Q: The target is a DUF5872 domain-containing protein from a viral metagenome.

Its sequence: MPSRHTRKNTPWKGWNKQVPGTHQKTLMLKRCGKKCFLGSNKSFPICKKNTCTVSKKGVYAAYVRSRQYSSKGRKYKTIASKSRKMLLKM

The starting nanobody, numbered sequentially like the target: QVQLQESGGGLVQAGGSLRLSCVASGRLSSTTIMVWFRQAPGKERKFVAAILGSIALYAESVKGRFTISRDNAKNTVHLQMNSLKPEDTAVYYCHSLDLRTMAEYWGKGTQVTVSS

A: The structures and their effects on binding are all computed, and none has been tested experimentally.

Q: Is the nanobody predicted to be a worse binder after Ile33Pro in CDR1?

A: Yes, far worse. Ile33 rests against the target's Tyr60 and Tyr63, while the proline design has no reliable bound position. Proline offers less hydrophobic reach and lacks a backbone NH, so it may both lose the packing and distort the loop's base. The starting design remains the incumbent.

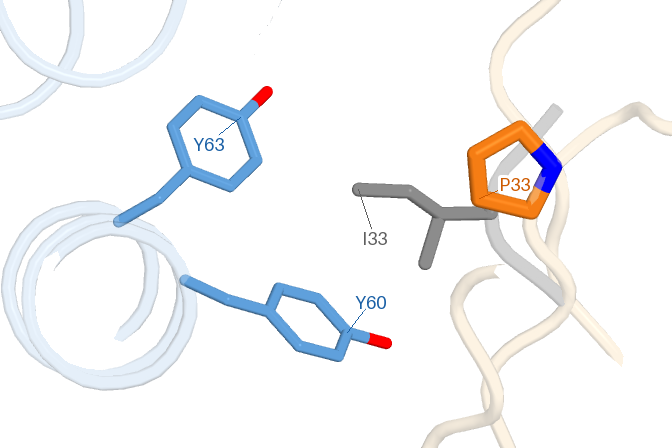
Ile33Pro overlaid on the incumbent's pose near target Tyr60 and Tyr63, with the old side chain gray, the new one orange and target residues blue. Only one of the repeated predictions is pictured each time, with dashes for its possible hydrogen bonds; the text follows the consensus of the predictions, so the two can differ.

Q: Is predicted binding worse or better with Leu52Asp in CDR2?

A: Much worse. Leu52 lies against the target's Tyr60 and hydrogen-bonds to it through the backbone. With aspartate, the complex cannot be modelled with confidence. A short, charged group is probably a poor replacement for leucine beside that aromatic ring.

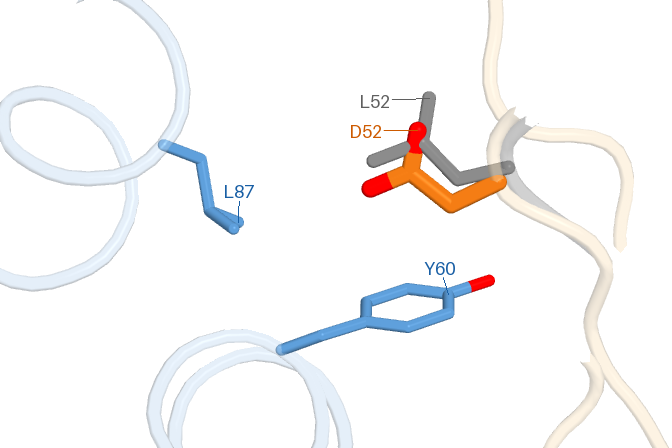
Leu52Asp overlaid on the incumbent's pose, with target Tyr60 and Leu87.

Q: Claim: a design with Leu52Phe, Leu57Val and Leu97Tyr is expected to bind about as well as the incumbent. True or false?

A: False; it is predicted to bind far worse. In CDR2, Leu52 meets the target's Tyr60, and Leu57 covers its Lys57, Tyr60, Ala61 and Val64. Leu97 in CDR3 touches target Tyr63. No convincing pose survives. Two larger side chains and a smaller one could spoil the fit, but their effects cannot be separated.

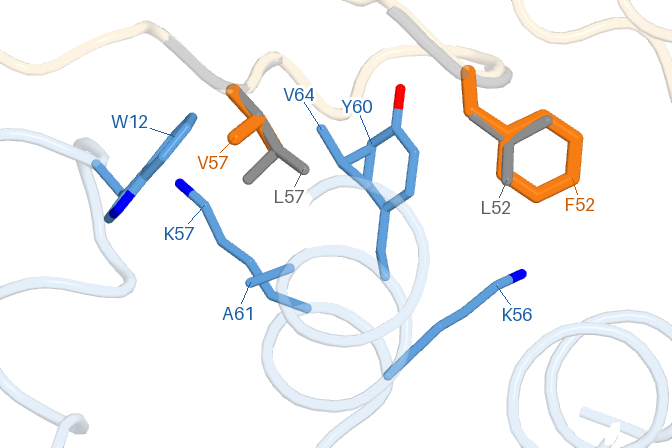
Leu57Val and Leu52Phe overlaid on the incumbent's pose, with target Lys57, Tyr60, Ala61 and Val64.

Q: True or false: Ile33Arg would cost the nanobody some of its predicted binding.

A: True, a great deal. Isoleucine's packing against target Tyr60 and Tyr63 gives way to an uncertain placement. Arginine brings a long, positive side chain to a hydrophobic contact on a target already rich in positive charge. Together with the proline result, this suggests that the position suits isoleucine's shape and nonpolar character.

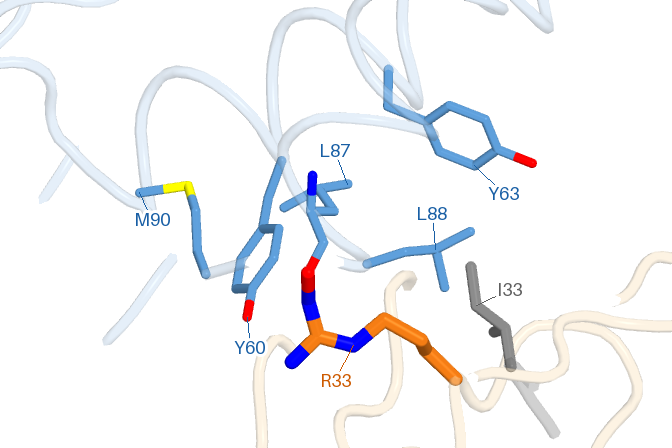
Ile33Arg with target Tyr60, Tyr63, Leu87 and Leu88.

Q: Up, down or flat: where does predicted binding go with Ile51Leu, Leu52Tyr and Leu57Tyr?

A: Sharply down. The nanobody's Ile51 and Leu52 both make backbone hydrogen bonds to target Tyr60, and its Leu57 sits on the same helix. The new design finds no dependable pose. Two added rings may crowd this part of CDR2, though no single substitution can be blamed.

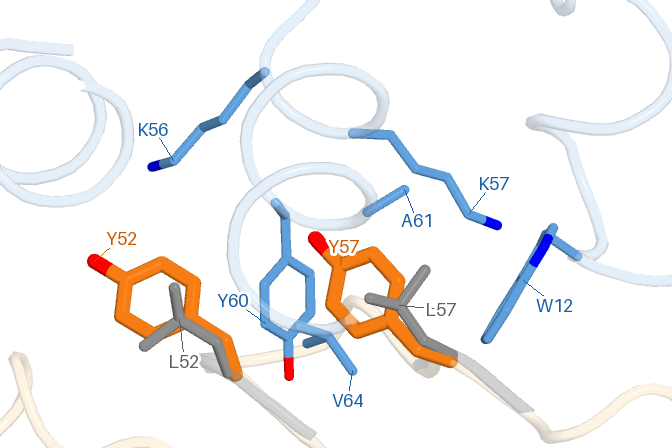
Leu57Tyr and Leu52Tyr overlaid on the incumbent's pose, with target Lys57, Tyr60, Ala61 and Val64.

Q: Does Met102Glu in CDR3 make the nanobody a worse binder than the incumbent in the predictions?

A: No, it is predicted to bind far better. Methionine only packs against the target's Arg84. Glutamate keeps that contact and adds a salt bridge to the same arginine. The likely advantage is a side chain of similar reach that also complements the charge. This design becomes the incumbent, and Glu102 carries forward.

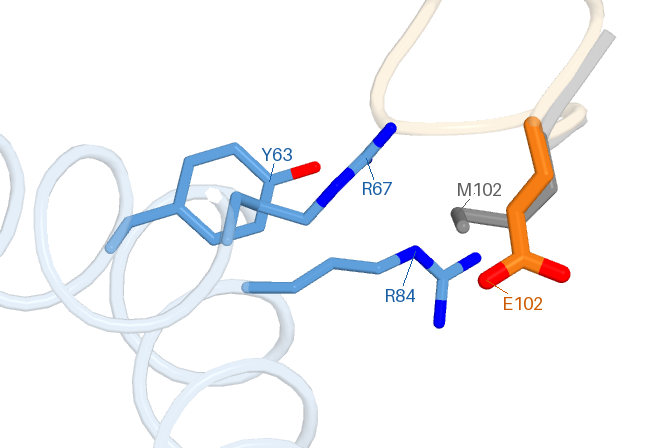
Met102Glu with target Tyr63, Arg67 and Arg84.

Q: Is modelled binding worse or better with Ile55Asp, Leu99Met and Glu104Gly?

A: Neither; it is about the same. In CDR2, Ile55 packs against target Lys56, Lys57 and Tyr60, whereas Asp55 forms a salt bridge with Lys56 and a backbone hydrogen bond to Tyr60. In CDR3, Met99 keeps leucine's contacts, and Gly104 gives up a salt bridge to target Arg67.

The pose also moves. The nanobody's Phe37 and Arg45 reach target Gln68 as Phe47 leaves it, Glu102 gains a backbone hydrogen bond to Arg67, and Leu57 loses target Val64. Gains and losses may cancel, and the incumbent stays.

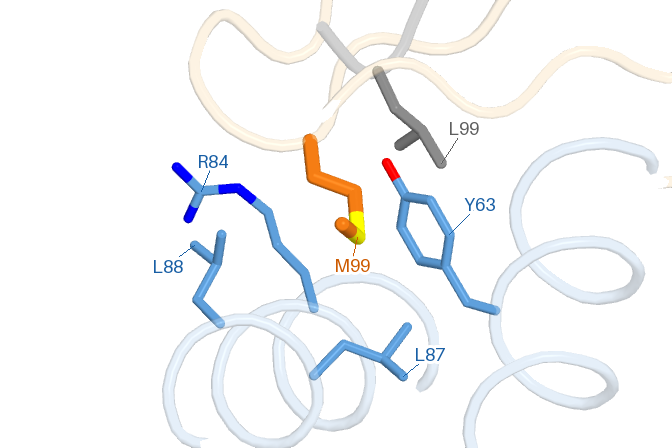
Leu99Met, one of this design's substitutions, with target Tyr63, Arg84, Leu87 and Leu88.

Q: Claim: with Leu99Met alone, predicted binding about equals the incumbent's. True or false?

A: False; it is worse. Both side chains touch target Tyr63, Leu87 and Leu88, and the backbone hydrogen bond to Arg84 remains. Farther away, framework Phe47 loses target Gln68. The local contacts do not explain the drop, though branched leucine may fill this hydrophobic patch more snugly than flexible methionine.

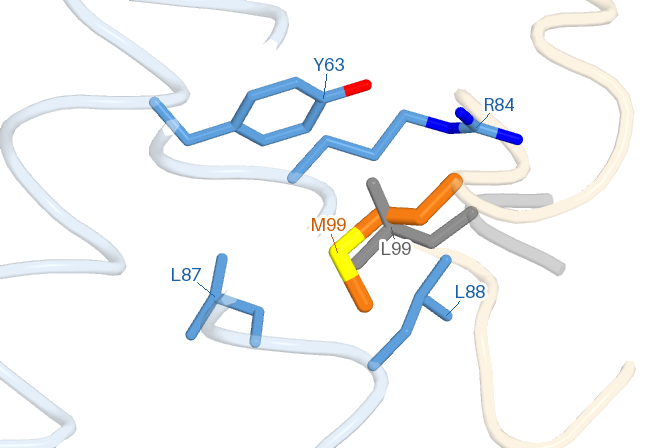
Leu99Met with target Tyr63, Arg84, Leu87 and Leu88.

Q: True or false: Ile55Asp, Ala56Pro and Leu99Met together would cost some predicted binding.

A: True, and the loss is large. Asp55 gains a salt bridge to target Lys57 and a backbone hydrogen bond to Tyr60, but loses isoleucine's contact with Lys56. Ala56 only grazes the target's Lys57, and Pro56 makes no consistent contact. Met99 no longer reaches target Leu88. The nanobody shifts, and its Glu44 pairs with target Lys72. Methionine is unfavorable alone and may contribute here, but the new salt bridges evidently do not rescue the combination.

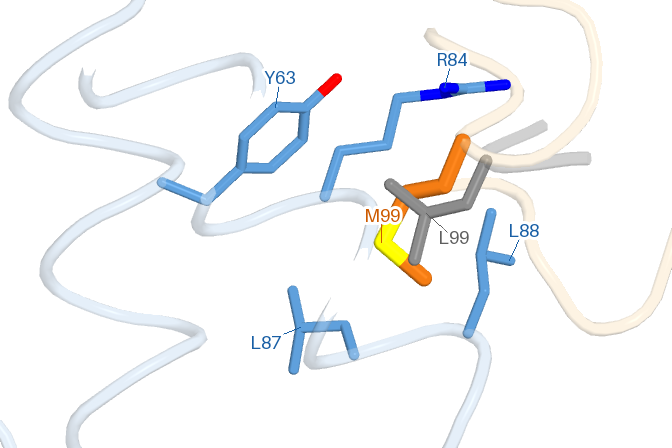
Leu99Met in this three-substitution design, with target Tyr63, Arg84, Leu87 and Leu88.

Q: Up, down or flat: what do Leu52Tyr, Arg100Phe and Glu102Trp do to expected binding?

A: Down, by a wide margin. Leu52 normally meets target Tyr60, while Arg100 and Glu102 engage target Arg84 through a backbone hydrogen bond and a salt bridge. With three aromatics, no trustworthy pose emerges. Tryptophan cannot make that salt bridge, and the added bulk may also interfere.

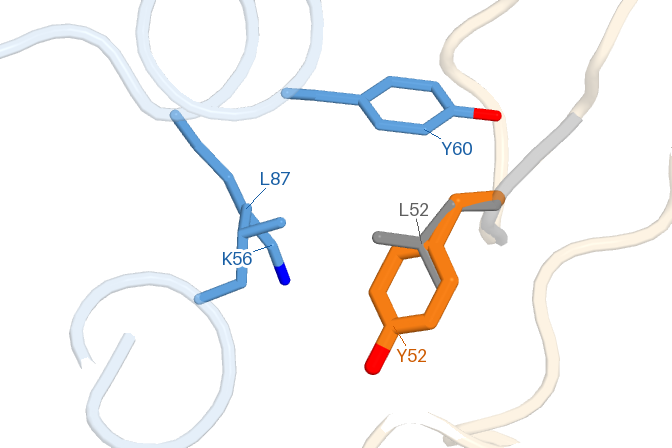
Leu52Tyr overlaid on the incumbent's pose, with target Lys56, Tyr60 and Leu87.

Q: Is the nanobody a worse predicted binder than the incumbent after Leu57Ile?

A: Yes, it is worse. Isoleucine touches the same target residues as leucine: Lys57, Tyr60, Ala61 and Val64. Those contacts therefore give no explanation. Isoleucine branches closer to the backbone, which may fit the helix surface less well.

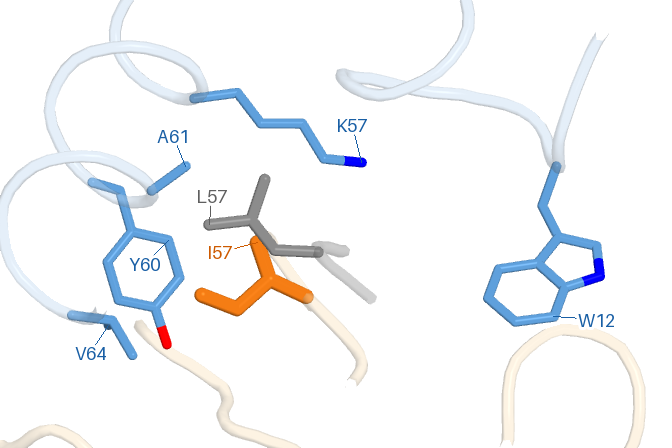
Leu57Ile with target Trp12, Lys57, Tyr60, Ala61 and Val64.

Q: Does predicted binding get worse or better with Arg100Tyr in CDR3?

A: Worse. The backbone hydrogen bond to target Arg84 persists, but the pose changes and the ring gains no contact. The cause is unclear, although the side chain may influence how the loop sits even when the backbone makes the bond.

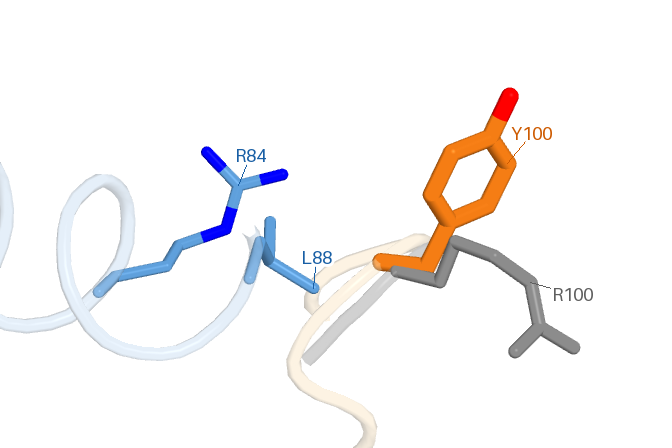
Arg100Tyr with target Arg84 and Leu88.

Q: Claim: Ile55Glu, Tyr58Pro and Glu102Ile leave modelled binding about equal to the incumbent's. True or false?

A: False; it is far worse. In the incumbent, Ile55 lies against target Lys56, Lys57 and Tyr60, Tyr58 has no lasting contact, and Glu102 pairs with target Arg84. The new design cannot be placed reliably. Isoleucine removes that charge pair, and proline could disturb the strand leaving CDR2, so this says little about Glu55 itself.

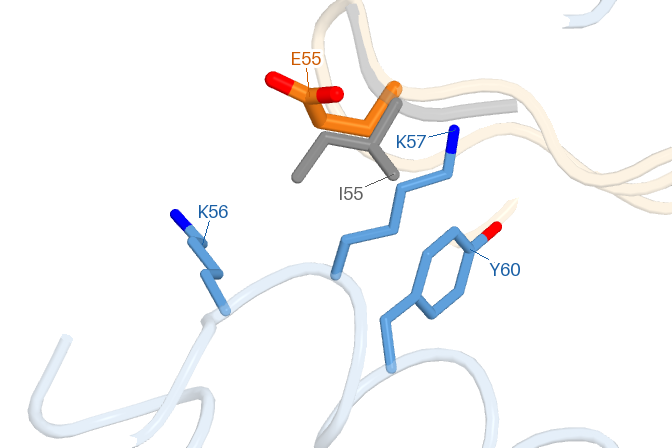
Ile55Glu overlaid on the incumbent's pose, with target Lys56, Lys57 and Tyr60.

Q: True or false: Ile33Leu, Leu57Ile and Arg100Glu would sacrifice some predicted binding.

A: True, much of it. Leu33 and Ile57 keep their predecessors' target partners. Glu100 loses the backbone hydrogen bond to target Arg84 and touches Leu88 instead, while the nanobody's Ala50 gains packing and a backbone hydrogen bond at target Tyr60. Leu57Ile is unfavorable alone, and the lost bond may add to the cost. An extra acid near Arg84 does not guarantee a salt bridge.

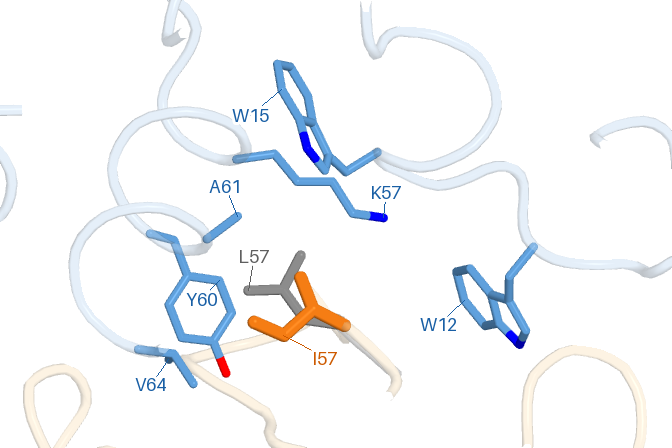
Leu57Ile in this three-substitution design, with target Lys57, Tyr60, Ala61 and Val64.

Q: Up, down or flat: how does Glu104Gly alone affect predicted binding?

A: Flat. The salt bridge to target Arg67 disappears, and glycine makes no regular contact. Framework Phe37 replaces Phe47 against target Gln68, Ile55 gains a backbone hydrogen bond to target Tyr60, and Leu97 loses target Tyr63. Either the salt bridge contributes little or these adjustments compensate. The incumbent is unchanged.

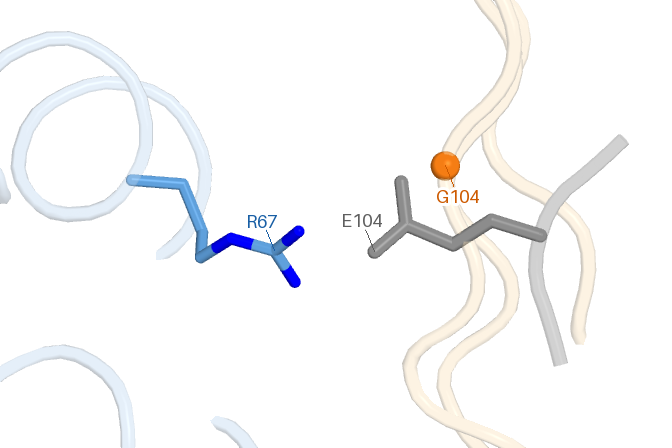
Glu104Gly with target Arg67.

Q: Is the nanobody expected to be a worse binder than the incumbent after Ile55Asp, Ala56Pro and Glu104Gly?

A: No, it is predicted to bind better. Asp55 keeps isoleucine's packing on target Tyr60, adds a backbone hydrogen bond to it and forms a salt bridge with target Lys57. Pro56 makes a backbone hydrogen bond to that lysine, which alanine hardly reaches. Gly104 only brushes target Arg67. Elsewhere, Ile33 takes over target Val64 from Leu57, Phe37 takes over Gln68 from Phe47, and Ala50 hydrogen-bonds through the backbone to Tyr60.

Proline may steady the turn that presents the aspartate. However, the same pair fares badly with Met99 and Glu104, so the gain belongs to the combination. This design becomes the incumbent.

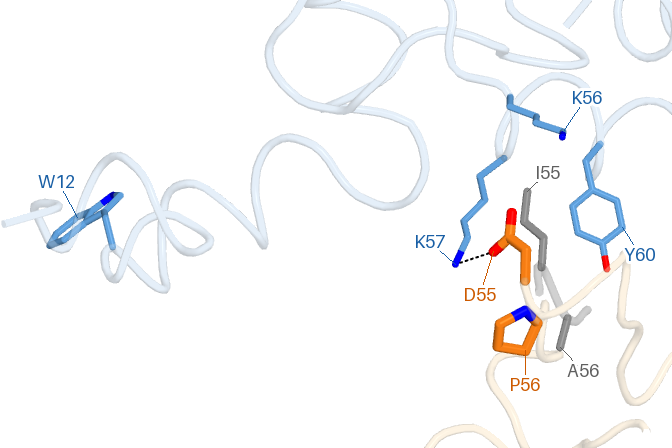
Ile55Asp and Ala56Pro with target Trp12, Lys56, Lys57 and Tyr60.

Q: Which design is best overall?

A: This last one, carrying Ile55Asp, Ala56Pro, Met102Glu and Glu104Gly. It is predicted to bind far better than the starting nanobody, with moderate confidence in the modelled interface.

Its sequence: QVQLQESGGGLVQAGGSLRLSCVASGRLSSTTIMVWFRQAPGKERKFVAAILGSDPLYAESVKGRFTISRDNAKNTVHLQMNSLKPEDTAVYYCHSLDLRTEAGYWGKGTQVTVSS

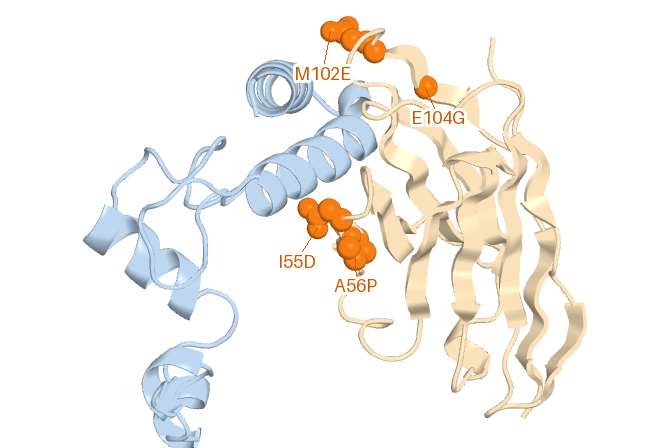
The final complex, with the target pale blue, the nanobody pale orange and the side chains that differ from the start as orange spheres.

Q: What does this target want from a binder?

A: The predictions favor aliphatic side chains against its helices: the nanobody's Ile33, Leu52 and Leu57 around target Tyr60, and Leu97 and Leu99 at target Tyr63, with Leu99 also covering Leu87 and Leu88. They favor keeping the backbone hydrogen bonds from CDR2 to Tyr60 and from CDR3 to Arg84.

Acids are favored where they can pair with the target's positive charges. The clearest case is Glu102 at Arg84, followed by Asp55 at Lys57 when Pro56 and Gly104 accompany it. The salt bridge from position 104 appears dispensable.

The predictions argue against proline or arginine at nanobody position 33, aspartate at 52 and tyrosine at 100. Aromatics at 52 fare poorly too, though they appear only in combinations. Even Leu57Ile and Leu99Met lower predicted binding, so shape seems to matter as well as hydrophobicity.